Engineer: The target is a bacterial RidA family protein, and the binder is a nanobody.

Target sequence: MSQAVRIGRQVYLSGQVALDERGEKVGPGDAEAQVRQIFRNIERLLEQAGAGLEDVALLTCYLTDAAHFPAYSAVKKEIFPGEAPAGTTVIVAGLLDPHFLLEVEVVASLD

Starting nanobody: DVQLQASGGGSVQAGGSLRLSCVASQNISNFFALGWYRQVPGSQRERVALISGVWIKYAGSVEGRFTISRDNAKNSIYLQMNNLKPEDSAVYYCRAKSSGSYWGQGTQVTVSS

The predicted pose of the binder on its target:
Amino acid sequence: MSQAVRIGRQVYLSGQVALDERGEKVGPGDAEAQVRQIFRNIERLLEQAGAGLEDVALLTCYLTDAAHFPAYSAVKKEIFPGEAPAGTTVIVAGLLDPHFLLEVEVVASLD
Amino acid sequence: DVQLQASGGGSVQAGGSLRLSCVASQNISNFFALGWYRQVPGSQRERVALISGVWIKYAGSVEGRFTISRDNAKNSIYLQMNNLKPEDSAVYYCRAKSSGSYWGQGTQVTVSS
């Protein structure tokens, strides 16, 4: 499965979870650590596709529990101070691996 | 609407320095990314330097020579350009990014060998 697909000037990322570059799970039980790793993954993938965090248009966040939202919200505000990109946040029944507390899907535009 | 006014360009000998300024018409804390891009005729705009709340990035070709900074009180961002090379000659544009993308009009930098 591709981690990032570029179609013209739009970039679509597969949902990102708290795996580092070596494929190791990060931050067991630690929502903040997982969110930070997720955004590091997002940045790396965007840069590989010729984009960056500055080009993010839409963030879709899938939480396993509402209790993880404060960590997601706080880190997102650090990365996107002021007027943030469009976003959807929902609570889901679960992710495929119970280690992951959240998953974030990204669309970016170079336009 | 957001207005960006870039200034500070000019002509300089190789090895010289210039400082670019960009003033925004609204509070720059409203934007999640601010930066400088450059363009030579016939090419796409190239990202030069970006600044955000938690990160700064530079193009590899300018790293160590250029410094981006911001002054929230003056609604301004700056690009200090040292050890300029002829390859740095371009029109430089400032950009502010939030839900929209806003561009300054550009300022010409010309570096003679």

Where is the site?

Analyst: It spans helices and loops on the target. Acidic residues, including Glu43, Glu54, Asp55 and Glu83, accompany the nonpolar Leu53, Ile79, Phe80 and Pro81. Nothing here has been measured: structures and effects on binding are all predictions. Numbering runs sequentially along each chain, without an antibody scheme.

Engineer: Each step is compared with the running best, initially the starting nanobody. How does K57S, in CDR2, fare?

Analyst: It ranks about the same, so the running best stays. The binder's Lys57 lies against target Glu43 and forms a salt bridge, whereas serine offers that glutamate a hydrogen bond. Elsewhere, CDR2 gains backbone hydrogen bonds and CDR1 loses some contacts, so the changes may offset one another.

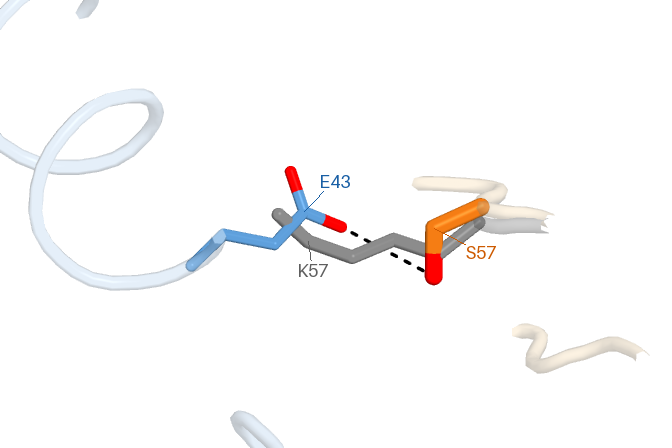
K57S beside target Glu43, with the old side chain gray, the new one orange and the target blue. Only one of the repeated predictions is pictured each time, with dashes for its possible hydrogen bonds; the text goes by what most predictions agree on, which may be fewer bonds.

Engineer: What about N30F/F32I/V54N, across CDR1 and CDR2?

Analyst: That ranks lower. In the running best, binder Asn30 makes a backbone hydrogen bond with target Glu83, and binder Val54 touches target Glu78. The binder's Phe32 nestles among the target's Glu54, Phe80, Pro81, Ala84 and Pro85. The variant has no reliable predicted placement, so its contacts are unknown, and this step alone cannot separate the swaps.

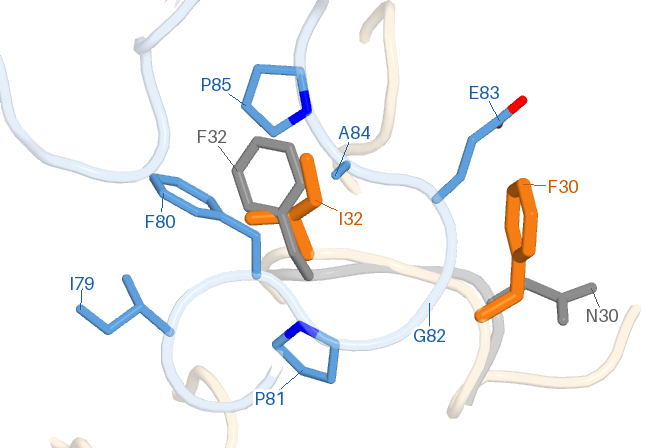
N30F and F32I laid onto the earlier pose, beside target Ile79 through Pro85.

Engineer: And F32I by itself?

Analyst: It is disfavored by the calculation, again without a dependable pose. Isoleucine is hydrophobic too, but its short, branched shape probably cannot cover the surface that the flat ring does. This swap could account for the previous result, though that does not clear its companions.

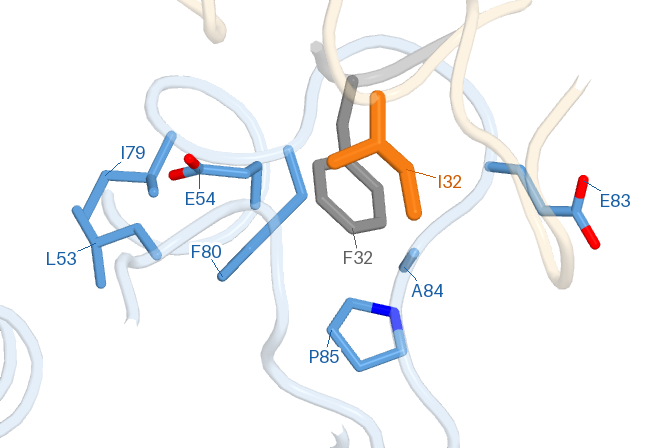
F32I among target residues including Glu54, Phe80, Ala84 and Pro85.

Engineer: What does S52I do in CDR2?

Analyst: It ranks far higher and becomes the running best. The binder's Ser52 hydrogen-bonds to the backbone of target Ile79. Isoleucine instead rests against target Leu53, Glu54 and Ile79, while the neighboring binder Gly53 gains a backbone hydrogen bond to Ile79. Binder Lys57 loses its packing but keeps its salt bridge. The likely benefit is that nonpolar surface gets covered while the target backbone still has a partner.

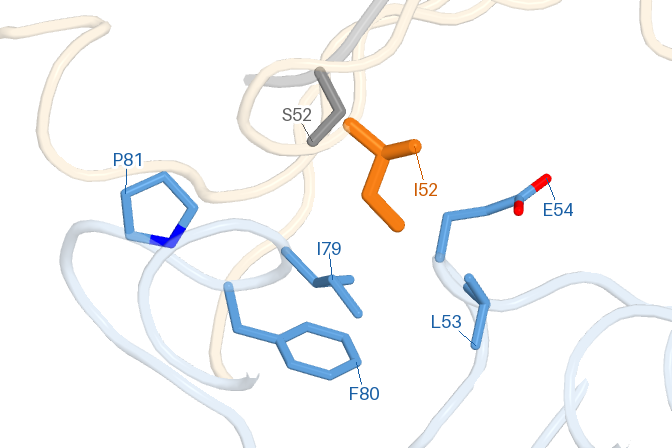
S52I with target Leu53, Glu54, Ile79, Phe80 and Pro81.

Engineer: With Ile52 carried forward, how does N30T/A33G/L50Y do?

Analyst: It ranks far lower. Before the swaps, the binder's Ala33 in CDR1 and Leu50 in CDR2 both touch target Glu54, and its Asn30 bonds to the backbone of target Glu83. The variant cannot be placed with confidence. Removing a methyl group and adding a bulky ring might spoil the fit around Glu54, but no single swap can be blamed.

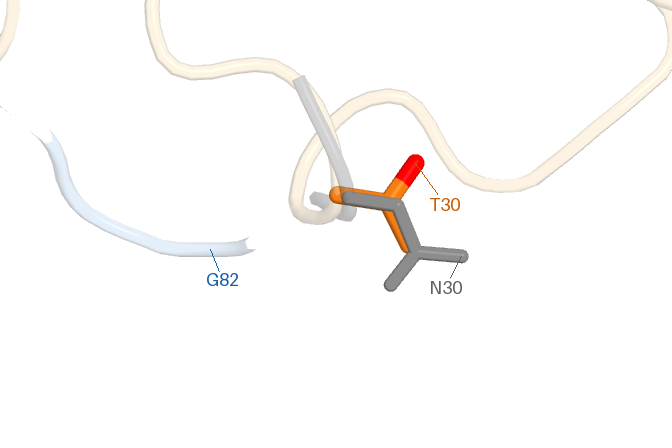
N30T near target Gly82.

Engineer: How about F32Y/I52S/K97R, one swap in each CDR?

Analyst: The calculation strongly disfavors it and yields no trustworthy pose. On the binder, it undoes Ile52, adds a hydroxyl to the closely surrounded Phe32 ring, and replaces Lys97, which only grazes target Glu54 and Val56. Losing isoleucine is a plausible cause, though the individual effects are unresolved.

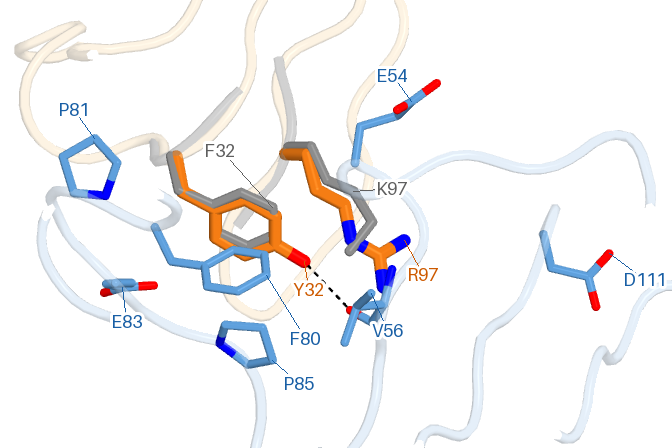
F32Y and K97R with target residues including Glu54, Val56, Phe80 and Pro85.

Engineer: What happens with L50Q, in CDR2?

Analyst: It ranks far lower. The binder's Leu50 lies against target Glu54, and where glutamine would sit is uncertain. Glutamate has a hydrocarbon stem beneath its charged tip, so a nonpolar neighbor may suit it better here than a polar amide.

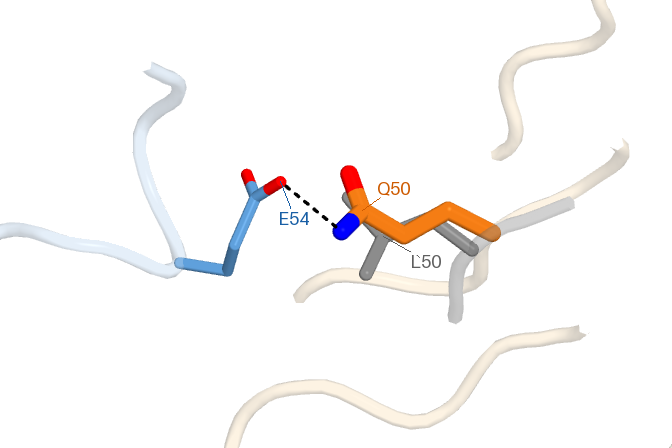
L50Q beside target Glu54.

Engineer: And G53D/S99D/S101N, in CDR2 and CDR3?

Analyst: This set is heavily disfavored. The binder's Gly53, Ser99 and Ser101 hydrogen-bond to target Ile79, Glu83 and Asp111, respectively, and no reliable arrangement emerges for their replacements. New aspartates could be repelled by this acidic site, and position 53 may lack room for a side chain, but the step isolates neither effect.

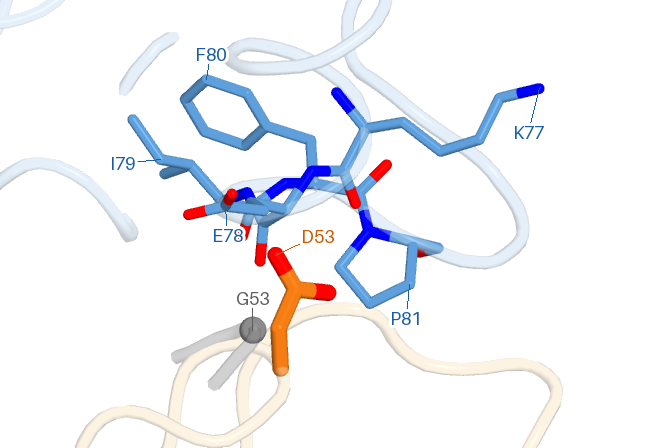
G53D laid onto the earlier pose, beside target Lys77 through Pro81.

Engineer: Where does I52F, in CDR2, rank?

Analyst: Far lower than the running best. Phenylalanine keeps isoleucine's target partners and also reaches Phe80, while binder Lys97 gains a bond to the backbone of target Val56. However, the hydrogen bonds from binder Gly53 to target Ile79 and from binder Tyr37 to target Glu54 disappear. The larger ring seems to buy extra contact by displacing its neighbors.

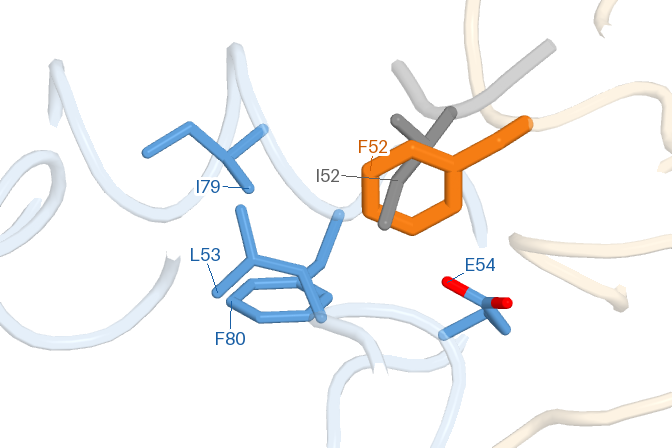
I52F with target Leu53, Glu54, Ile79 and Phe80.

Engineer: What about K57Y, in the same loop?

Analyst: It is strongly disfavored. Tyrosine leans against target Glu43, but lysine's salt bridge is gone. Charge alone is an incomplete explanation, since serine is tolerated here in the starting design. Serine does hydrogen-bond to Glu43, which suggests that a polar link matters, or that the ring fits poorly.

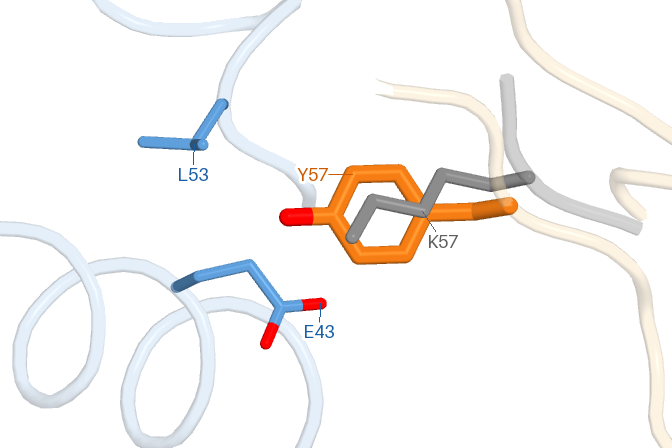
K57Y with target Glu43 and Leu53.

Engineer: How does S98N, in CDR3, compare?

Analyst: It ranks about level and is not kept. Either small polar side chain touches target Glu83 and hydrogen-bonds to it. The backbone bond from binder Asn30 to Glu83 drops out, at no evident overall cost.

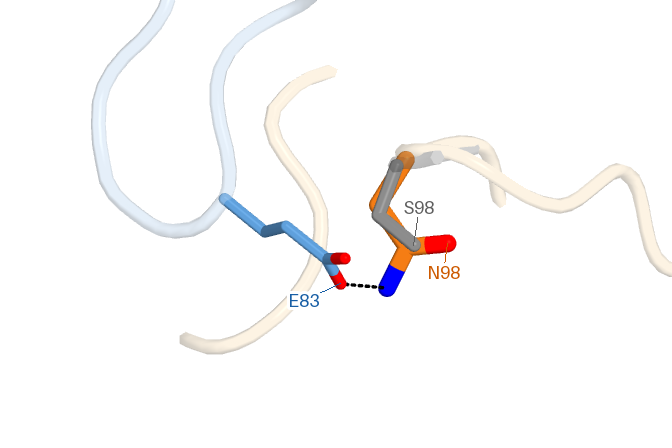
S98N beside target Glu83.

Engineer: And G53Y, in CDR2?

Analyst: That ranks far lower. The binder's Gly53 pairs backbone to backbone with target Ile79, whereas the tyrosine variant has no convincing placement. Glycine allows close approaches and backbone angles that other residues resist, which may explain why both variants that replace it fare poorly.

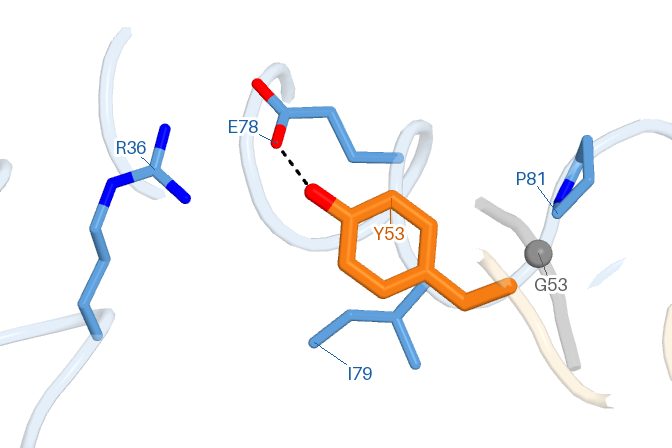
G53Y with target Arg36, Glu78, Ile79 and Pro81.

Engineer: What does N30R do in CDR1?

Analyst: It is favored by the calculation and becomes the running best. Arginine retains asparagine's backbone hydrogen bond with target Glu83, and adds packing and a salt bridge to that residue. The binder's Ser98 and Ser99 lose their hydrogen bonds to Glu83, so a long, positive partner appears to be worth more here than those hydroxyl contacts.

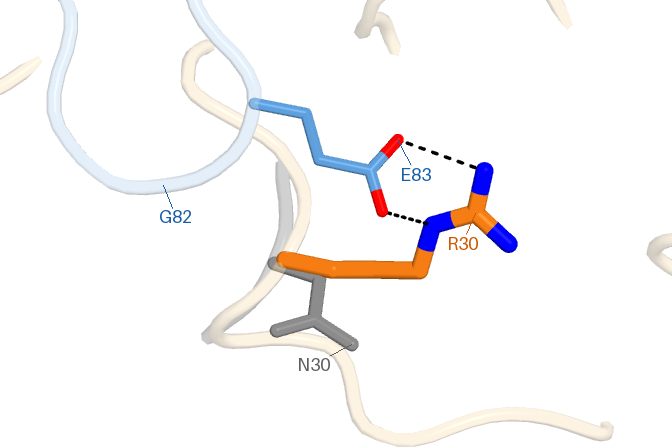
N30R with target Gly82 and Glu83.

Engineer: With Arg30 in place, how does S99R fare in CDR3?

Analyst: The ranking is essentially unchanged, so serine stays. The binder's Ser99 now only brushes target Glu83, and arginine merely skims Glu83 and Ala84. A positive charge near an acidic patch is apparently not enough by itself.

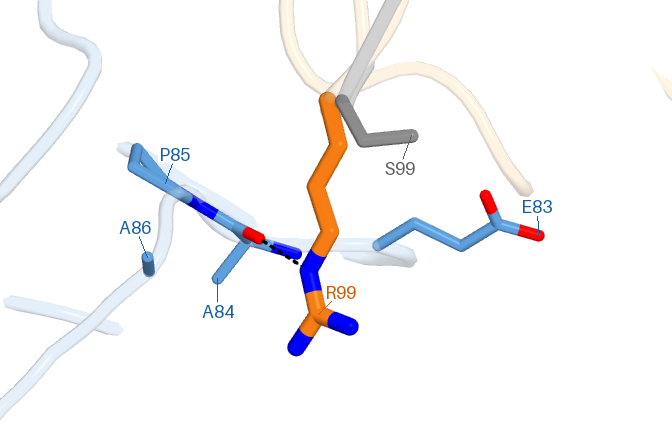
S99R beside target Glu83, Ala84, Pro85 and Ala86.

Engineer: What about K97R/S98G/S99R, all in CDR3?

Analyst: Together they rank higher, giving a new running best. Where binder Lys97 has only glancing contact, Arg97 hydrogen-bonds to the backbone of target Glu54 and Val56. Binder Gly98 gives up most of serine's contact with target Glu83, but Arg99 now lies against that glutamate and makes a hydrogen bond to it through the binder backbone. The binder's Trp55 also gains contact with target Glu78.

Glycine may let the loop settle so that both arginines engage. Still, S99R alone is neutral and the other swaps are never isolated, so the credit belongs to the set.

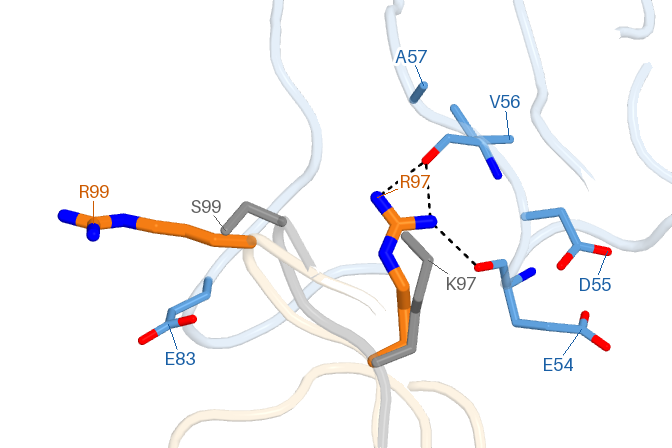
K97R and S99R with target Glu54 through Ala57, and Glu83.

Engineer: On that background, how does I52V/V54I/K57R do in CDR2?

Analyst: It ranks roughly even and is not carried forward. The smaller binder Val52 keeps target Leu53 but loses Glu54 and Ile79. Binder Ile54 turns a faint contact with target Glu78 into packing and a backbone hydrogen bond, and binder Arg57 preserves the salt bridge to target Glu43. The binder's Trp55 shifts from target Glu78 to Leu53. These gains and losses may cancel.

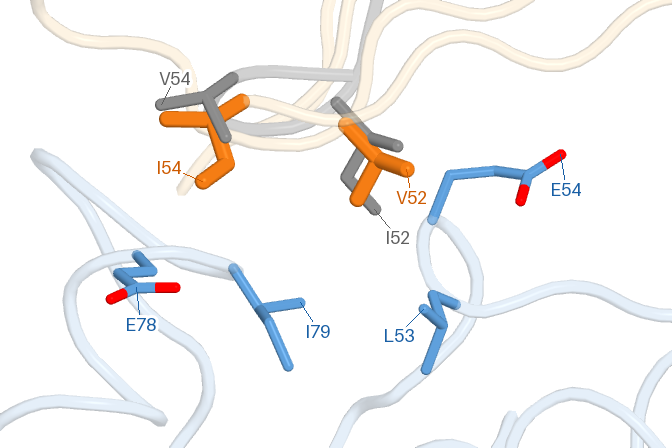
I52V and V54I with target Leu53, Glu54, Glu78 and Ile79.

Engineer: And F32M, in CDR1?

Analyst: It ranks far lower. Methionine keeps most of phenylalanine's target partners, trading Pro81 for Glu83. That modest change does not explain so large a drop, though a flexible chain may fill the space less well than a rigid ring.

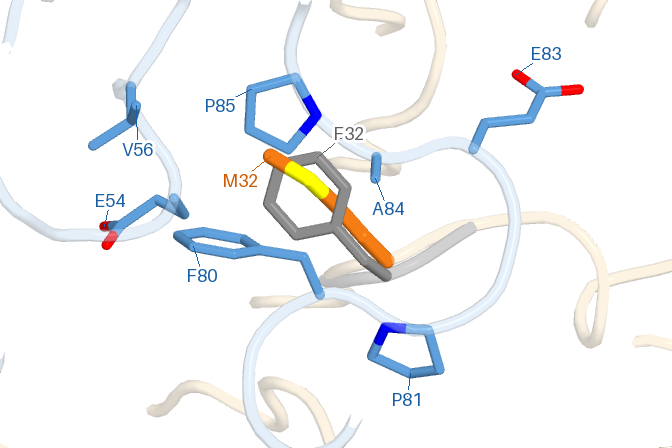
F32M among target residues including Glu54, Phe80, Pro81 and Glu83.

Engineer: What happens with L50F, in CDR2?

Analyst: The calculation disfavors it. Despite its size, phenylalanine makes less contact with target Glu54 than leucine does. The binder's framework Arg47 gains contact with target Ala51, but loses its salt bridge to Glu47 and its packing against Glu54. Binder Ile52 also parts from target Ile79. Taken with L50Q, this suggests that both shape and nonpolar character matter here.

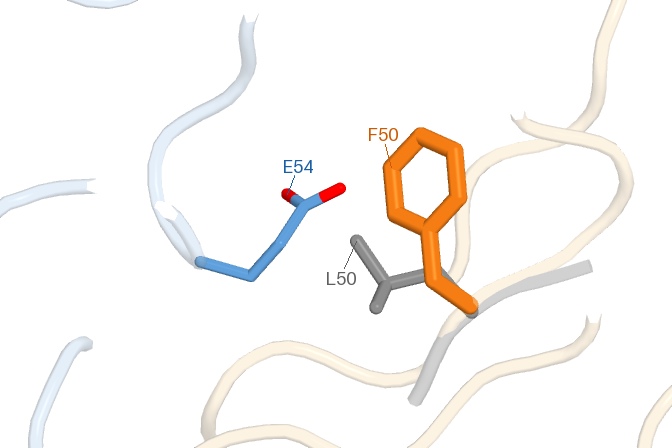
L50F beside target Glu54.

Engineer: Which design is best overall?

Analyst: The one carrying N30R/S52I/K97R/S98G/S99R. It ranks far higher than the start, and its interface is predicted with confidence.

Its sequence: DVQLQASGGGSVQAGGSLRLSCVASQNISRFFALGWYRQVPGSQRERVALIIGVWIKYAGSVEGRFTISRDNAKNSIYLQMNNLKPEDSAVYYCRARGRGSYWGQGTQVTVSS

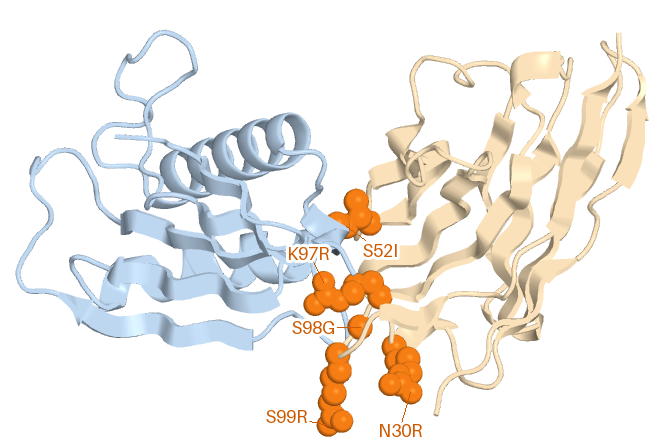
The whole final complex, with the target pale blue, the binder pale orange and side chains that differ from the start as orange spheres.

Engineer: So what does this target want from a binder?

Analyst: The predictions favor a closely fitted nonpolar center. On the binder, that means the Phe32 ring against the target loop from Phe80 to Pro85, Leu50 against target Glu54, and a medium, branched Ile52 over target Leu53 and Ile79. Binder Gly53 adds a backbone bond alongside.

Around that center, they favor positive or hydrogen-bonding groups with definite partners. The binder's Arg30 pairs with target Glu83, its Lys57 with Glu43, its Arg47 with Glu47 and Glu54, and its Arg95 with Asp55 and Asp111, although no swap probes Arg47 or Arg95. In CDR3, Arg97, Gly98 and Arg99 are favored as a unit.

The predictions argue against isoleucine or methionine at binder position 32, glutamine at 50, aromatic rings at 50, 52, 53 or 57 and, more tentatively, new acidic residues facing this already acidic surface.